# Fitting an antibody to a winged helix-turn-helix domain

An aspartate, set between an asparagine and a glycine in a loop near the start of the chain, is the landmark of this site. The target is a bacterial ArnR1-like winged helix-turn-helix domain-containing protein, and the binder is an antibody Fv. All structures and effects on binding here come from computation, and nothing has been measured.

Target sequence: MACINNDGTLTESARRLLGKLTVPTAPEELSKRIGQPVFRVRSSLREMEAAGLVQASEGKFLMTEAGKKLTAESSRVYE

Starting design: VH: EVQLVQSGAEVKKPGESLKISCKGSGYGSGTLLFGWVRQMPGKGLEWMGIINTVISLIRYSPSFQGQVTISADKSISTAYLQWSSLKASDTAMYYCARITVIEGSPLLDIWGQGTMVTVSS VL: DIQMTQSPSTLSASVGDRVTITCRASQSISNYLAWYQQRPGKAPKLLIYKASTLQSGVPSRFSGSGSGTEFTLTISSLQPDDFATYYCQHTNSDSLPKTFGQGTKVEIK

Co-folded model of the target and the binder:
């Protein structure tokens, strides 16, 4: 839910969500892609927009340059 | 190669102000998260705080809250540590470091060379 | 605040010795622990993260183990470059401050 940890680093959930916003994406589409209720997706997008990590245009959301940079610096998920 | 270059040693008197800098060079010009660490003479490392320059967010250790100011100029990949009124007890080596999150752990993976600050007389 | 306590404070050893340094957290930190090396007059250097994973470029004679509240750093065969001070640090993103242990100085015997 929160996009920033207490120490000011990007949460893992925010990093993953930002990675799906490389092109303008509607909340409804994103909800289907990640399997979460639209209201949770909208809440997360609102928080990330307030932090300057995404921007809204015509009902769709796109990762900003700031979001792109922070996602790249937050390092890797090892599977 | 990522490097962090800190400003030079400082000799100051109590009550004076000071601002020291930490600049990323090479790939370090893309450094987004900086940490500051104090080491008093002959003592261990003390975590002072972090700045996330992307979202302009600062977090201090409780021991340093209100004692120093952390800031940054993201256009030149530079972080700052600043005192409005130095005390003799501020005499220490001050390190900056890049913070990289690896497997959910924020790590100080690249360190600056340190700035010695001496406050006396 | 989470307190990190290292032991011993100082350790005398010879080249080739096996060296073990311990770090204790005042409450569980899972495996969110890093080890740093600081050679005399130099900046610290990251050695190990997540308790046991070696940072790139760190020699295999270094190893880490532990979880919860008890952690160890081991140097299997001490080399001349390993005479330094070693610090543990908890690294959980939800905890502040990111306290360091007091340090363990490894000196030549």

Binder residues carry VH or VL and are numbered sequentially along each chain. Residues without a prefix are the target's.

The aspartate is D7. At the start it meets VL S93, VL L96, VL K98 and VH R59, while VH L33 and VH V101 rest on nearby T9. VH L32 and VH V54 lie against the helix bearing A66, K69, L70 and E73. Each variant is built on the best design so far, called the working design, and compared with it.

## 1. VH 32 and VL 93

What is the expected effect of VH L32→F with VL S93→E? Binding is expected to diminish greatly.

VH L32 in CDR-H1 leans on K69 and E73, while VL S93 in CDR-L3 hydrogen-bonds to D7 and T9. The variant has no reliable placement on the target. A glutamate beside D7 may be repelled, or the phenylalanine may crowd the helix.

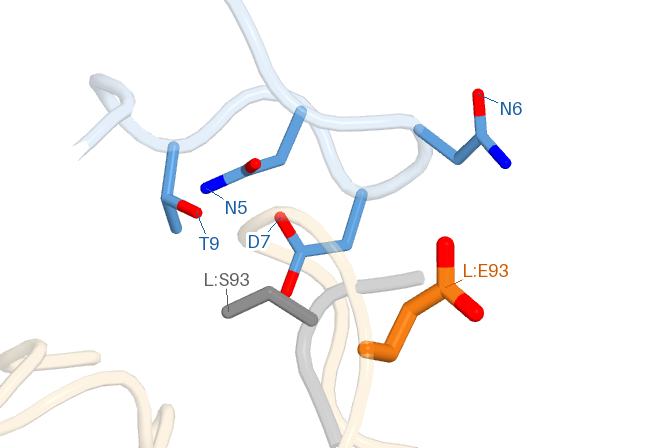
VL S93→E is laid onto the earlier pose near N5, N6, D7 and T9, with the old side chain gray, the new one orange and target residues blue. In every panel, a dashed line is a polar contact in that particular model; some don't hold up in repeat predictions, and the text doesn't count them.

## 2. VH 30 and 32

Might VH G30→D with VH L32→P bind more poorly? No, the prediction is that it binds better.

The glycine makes no lasting contact, whereas VH D30 forms a salt bridge with K69. VH P32 gives up the leucine's packing and only grazes K69 and L70. The charge pair may outweigh that loss, or proline may steady the loop. Both changes enter the working design.

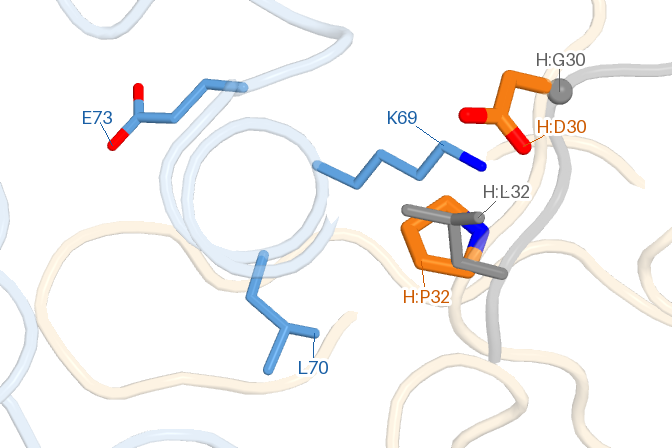
VH L32→P and VH G30→D are shown with K69, L70 and E73.

## 3. VH 30, 101, 106 and VL 53

Does combining VH D30→N, VH V101→L, VH P106→I and VL T53→S outperform the working design? No, it is predicted to underperform badly.

No dependable pose emerges. Asparagine removes the charge that pairs with K69, and the CDR-H3 changes add bulk where VH V101 meets T9 and VH P106 skims D7 and T9. Crowding is plausible, but no single change can be blamed. VL T53 has no regular target contact to lose.

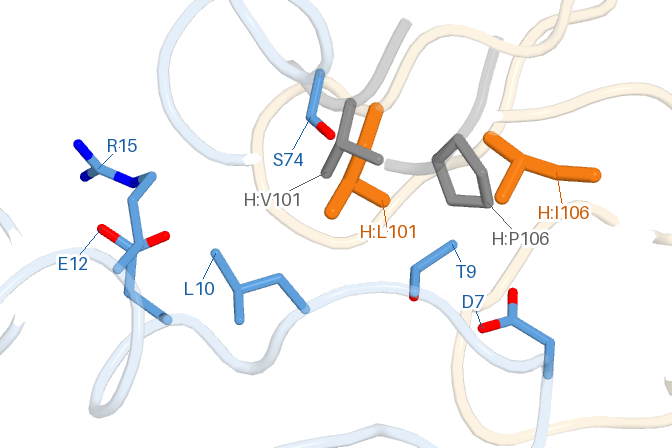
VH V101→L and VH P106→I are shown with D7, T9, L10, E12, R15 and S74.

## 4. VH 52 and 57

Do VH N52→K and VH L57→D cost us anything? Yes, a great deal of predicted binding is lost.

In CDR-H2, VH N52 hydrogen-bonds to the backbone of G8, and VH L57 brushes I4 and G8. The variant finds no convincing pose. A long lysine may be unable to reproduce that close bond, and aspartate brings charge beside the nonpolar I4.

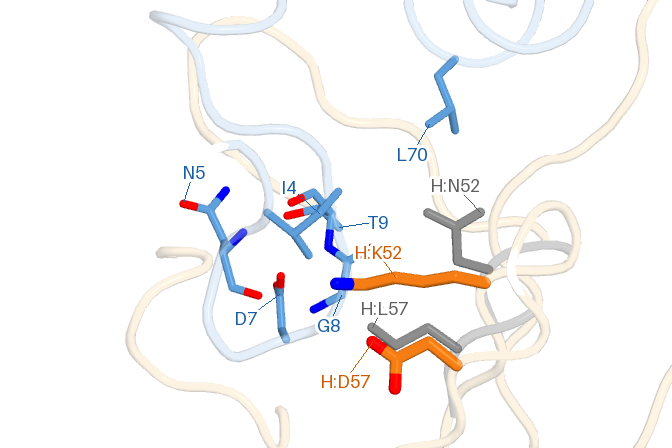
VH N52→K and VH L57→D are laid onto the earlier pose near I4, N5, D7, G8, T9 and L70.

## 5. VH 55 and 106

How would you characterise VH I55→L with VH P106→S? The effect is favourable: modelled binding improves.

VH I55 now rests only on I4, while leucine reaches across the hydrophobic patch of I4, L53 and L70. VH S106 replaces proline's glancing touch with a hydrogen bond to D7, whose carboxylate suits a hydroxyl donor.

VL D94 also gains a bond to the N6 backbone. These gains apparently outweigh losing the VH D30 salt bridge and the bond from VL S93 to T9. Both changes are kept.

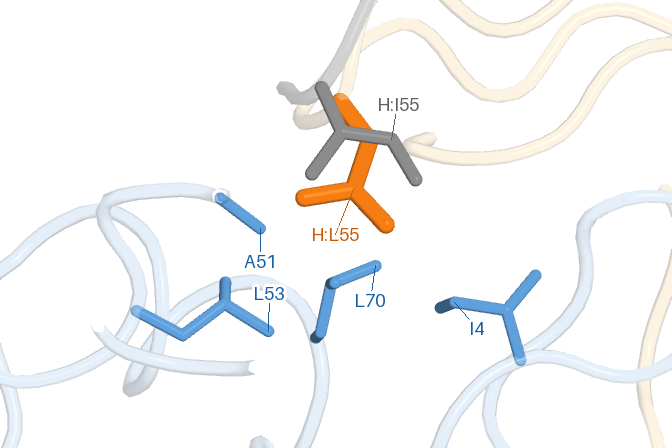
VH I55→L is shown with I4, A51, L53 and L70.

## 6. VH 50 and VL 93

What should we expect from VH I50→T with VL S93→L? Predicted binding diminishes.

VH I50 in CDR-H2 sits against D7, and the smaller threonine hardly reaches it. VL L93 keeps the backbone bond with D7 and adds packing there, but puts a greasy side chain against a polar loop. Either could be the cost, and the return of the VH D30 salt bridge does not compensate.

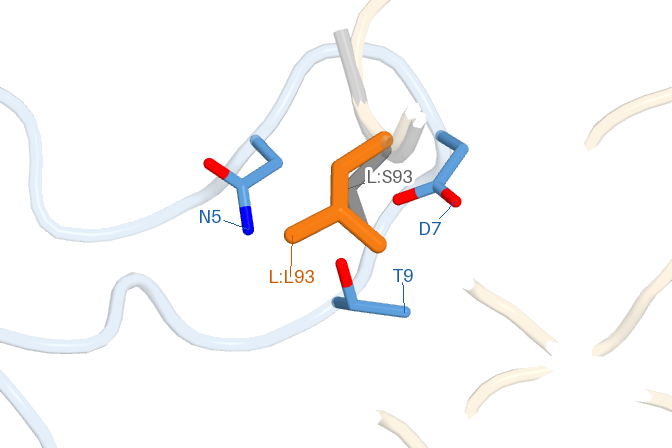
VL S93→L is shown with N5, D7 and T9.

## 7. VH 50 and VL 94

Could VH I50→F with VL D94→A be a poorer binder? Yes, poorer binding is expected.

VH F50 covers G8 as well as D7, but VH R59 loses its hold on N6 and D7, perhaps displaced by the ring. VL A94 bonds to N6 through its own backbone but cannot make the aspartate's side-chain bond. Again, the VH D30 salt bridge returns without rescuing the variant.

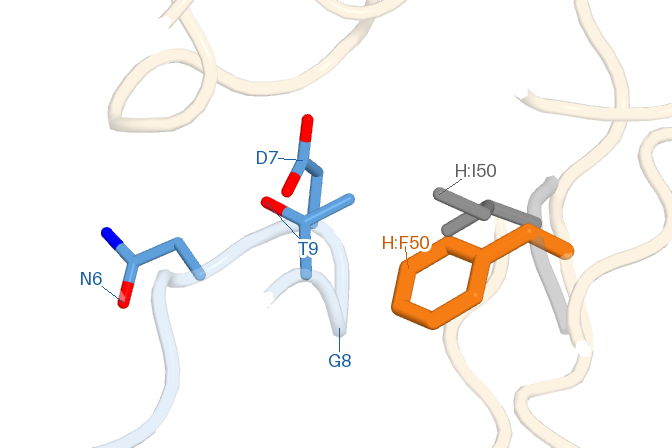
VH I50→F is shown with N6, D7, G8 and T9.

## 8. VH 30, 50, 98 and VL 94

Is it fair to say that VH D30→Y, VH I50→L, VH R98→F and VL D94→P together beat the working design? No, they fall far short in the prediction.

VH Y30 lies more fully on K69, and VH L50 still meets D7. VH F98 removes a positive charge near R76 but finds no partner. VL P94 loses the side-chain bond to N6, and neighbouring VL S93 loses its backbone bond with D7. Proline may distort this stretch of CDR-L3, though the other changes could also contribute.

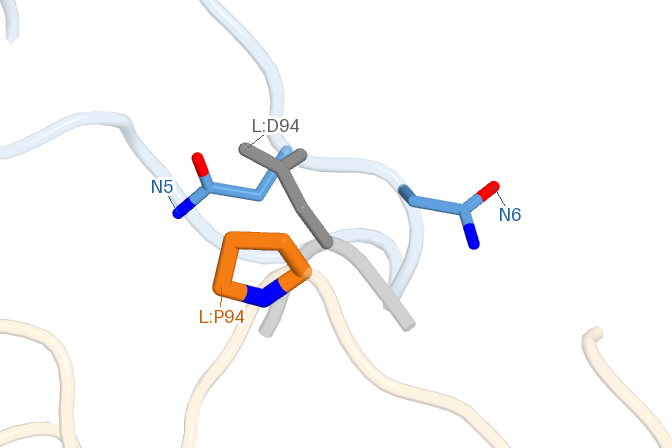
VL D94→P is shown with N5 and N6.

## 9. VH 50 and VL 98

Is there a price for VH I50→L with VL K98→R? Yes, computed binding drops steeply.

Both new side chains still rest against D7, and arginine keeps the lysine's salt bridge, so the contacts do not explain the drop. The space around D7 may be sensitive to shape even when the chemistry is conserved.

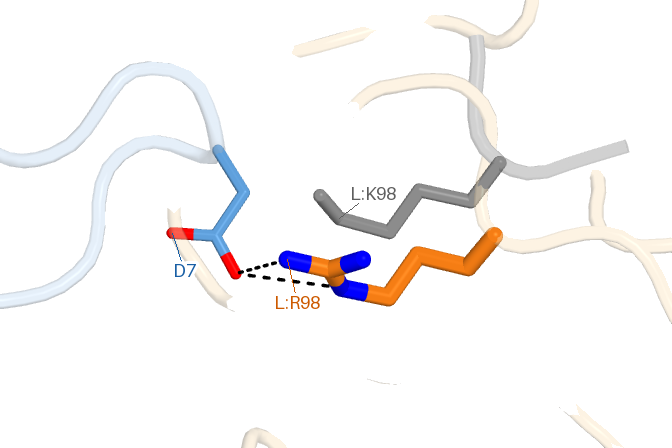
VL K98→R is shown with D7.

## 10. VH 104 and VL 94

How do VH G104→D and VL D94→N affect binding? Favourably, with stronger binding predicted.

Where glycine in CDR-H3 makes no stable contact, VH D104 hydrogen-bonds to N5 and the E12 backbone. VL N94 keeps the bonds to N6, adds a bond to N5 and nestles against both. Its amide can donate as well as accept hydrogen bonds, which may suit these asparagines. VH L57 also settles onto G8. Both changes carry forward.

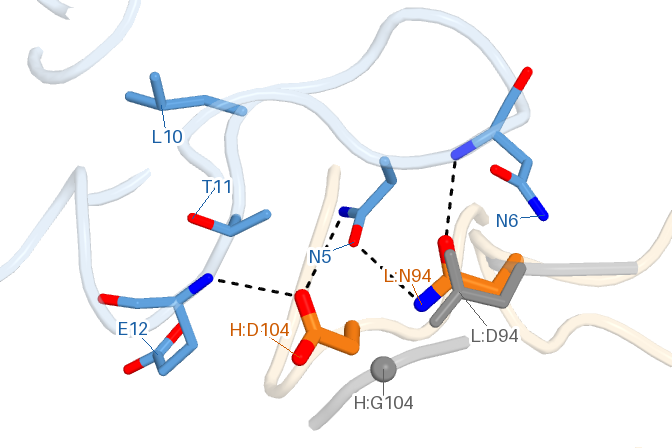
VL D94→N and VH G104→D are shown with N5, N6, L10, T11 and E12.

## 11. VH 57, 99, 100 and 103

What effect is expected from VH L57→I, VH I99→V, VH T100→L and VH E103→D? They are expected to enhance binding.

VH T100 only skims E73, whereas leucine lies on V77 and Y78, a hydrophobic surface that suits it. VH I57 stays on G8, VH V99 gives up a faint touch on E73, and VH D103 puts a like charge near E12. Elsewhere, VH R98 closes on E73 and VH D104 on E12. The new hydrophobic contact is a plausible but unisolated cause. All four changes join the working design.

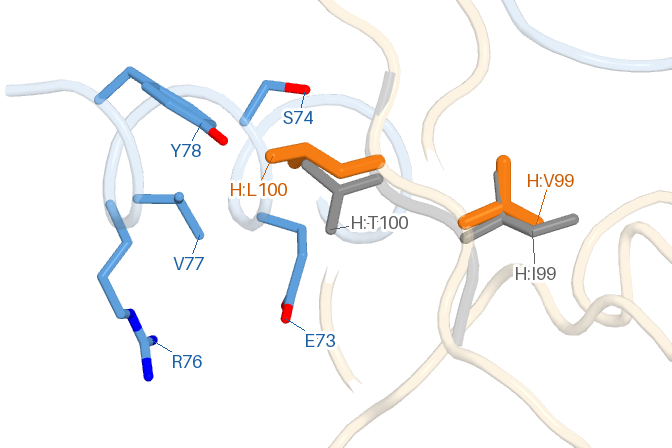
VH T100→L and VH I99→V are shown with E73, S74, R76, V77 and Y78.

## 12. VH 100 and 102

Might VH L100→V with VH I102→V weaken binding? No, predicted binding is similar.

Both valines still reach Y78, although VH V100 lets go of V77 and VH V101 loses a backbone bond to S74. Smaller hydrophobic side chains seem sufficient here. With no clear gain, the working design stays.

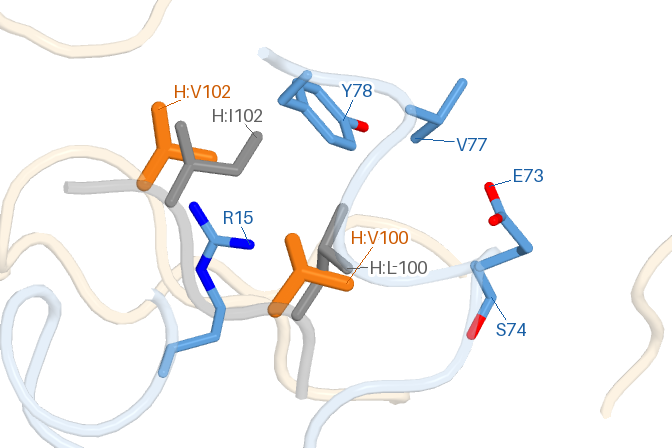
VH L100→V and VH I102→V are shown with R15, E73, S74, V77 and Y78.

## 13. VH 54, 55, 104 and VL 94

Do VH V54→F, VH L55→I, VH D104→Q and VL N94→E improve on the working design? No, the variant is predicted to perform far worse.

VH F54 meets A66, K69 and L70 just as valine does, and VH I55 trades L70 for L53. VH Q104 keeps the bond to N5 but leaves T11 and E12, while VL E94 loses its bond to N5. VH R98 and VH V101 also lose contacts with the helix. The longer polar side chains may fit the loop poorly, or the ring may shift the binder. A restored VH D30 salt bridge does not make up the difference.

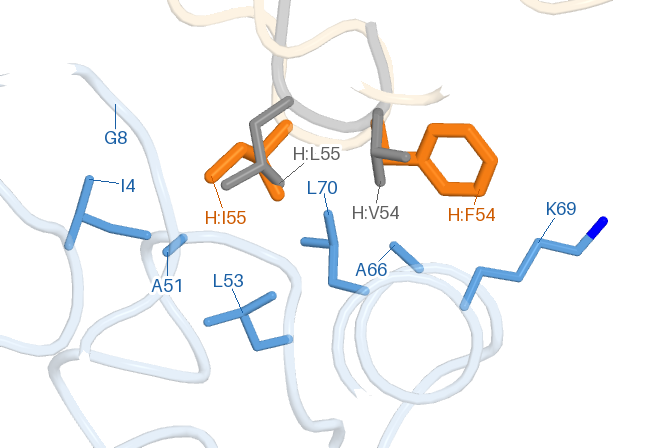
VH L55→I and VH V54→F are shown with I4, G8, A51, L53, A66, K69 and L70.

## 14. VH 28 and 33

Do we give anything up with VH G28→D and VH L33→N? Yes, modelled binding is reduced.

In CDR-H1, VH D28 turns a slight touch on R76 into a salt bridge, but VH N33 loses the leucine's packing on T9. VH D104 also loses its bonds to N5 and E12, and VH V101 its bond to S74. An outlying charge pair seems a poor trade for these central contacts.

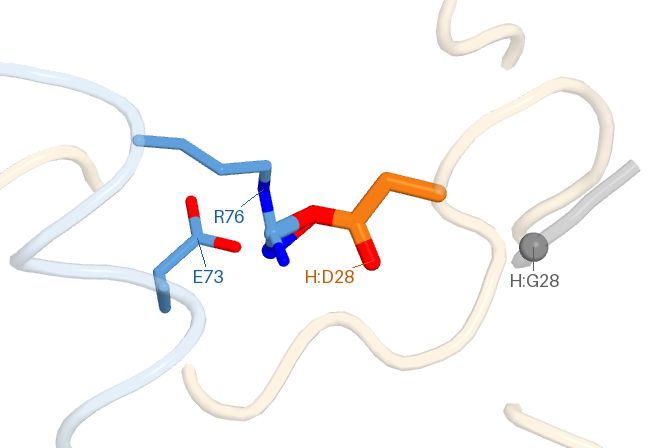
VH G28→D is shown with E73 and R76.

## 15. VH 101 and VL 94

What is the effect of VH V101→S with VL N94→S? It is neutral: predicted binding is about the same.

VH S101 stays on T9 but loses the backbone bond to S74, and VL S94 only brushes N5 and N6. VH D103 gains a backbone bond to E12 and VL L96 reaches N6, which may offset those losses. Neither change is kept.

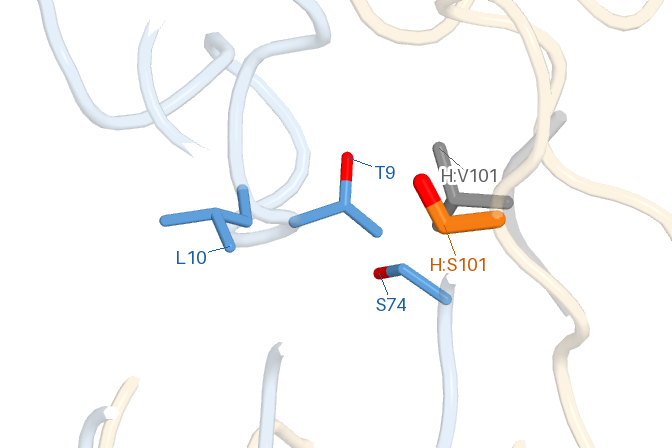
VH V101→S is shown with T9, L10 and S74.

## What this target wants

The best design is variant 11, which has a confidently modelled interface and is predicted to bind far better than the starting design.

Final design: VH: EVQLVQSGAEVKKPGESLKISCKGSGYGSDTPLFGWVRQMPGKGLEWMGIINTVLSIIRYSPSFQGQVTISADKSISTAYLQWSSLKASDTAMYYCARVLVIDDSSLLDIWGQGTMVTVSS VL: DIQMTQSPSTLSASVGDRVTITCRASQSISNYLAWYQQRPGKAPKLLIYKASTLQSGVPSRFSGSGSGTEFTLTISSLQPDDFATYYCQHTNSNSLPKTFGQGTKVEIK

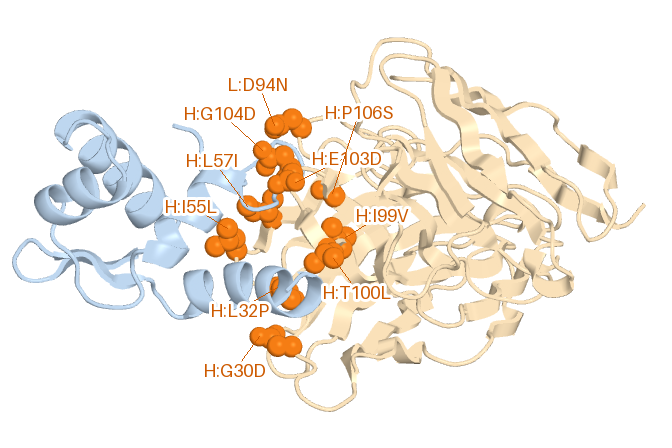
The final complex shows the target in pale blue and the binder in pale orange, with side chains that differ from the start as orange spheres.

The predictions favour a close fit around D7: lysine at VL 98 for the salt bridge, serine at VH 106 for a hydrogen bond, isoleucine at VH 50 for packing, and an intact backbone bond from VL S93. Along the same loop, they favour VH N52 at G8, VH R59 at N6, VH L33 on T9, and short polar side chains near N5, namely VH D104 and VL N94. Serine at VL 94 is tolerated alongside serine at VH 101.

The nonpolar surfaces suit aliphatic side chains: VH V54 and VH L55 around L70 and I4, and leucine, isoleucine or valine from VH 100 and VH 102 against Y78. VH R98 adds a salt bridge with E73.

Since the changes come in groups, the warnings are inferences. The predictions argue against crowding or reshaping the surroundings of D7, placing glutamate at VL 93 or VL 94, introducing charges at VH 52 and VH 57, and trading contacts with the target's loop for salt bridges to K69 or R76.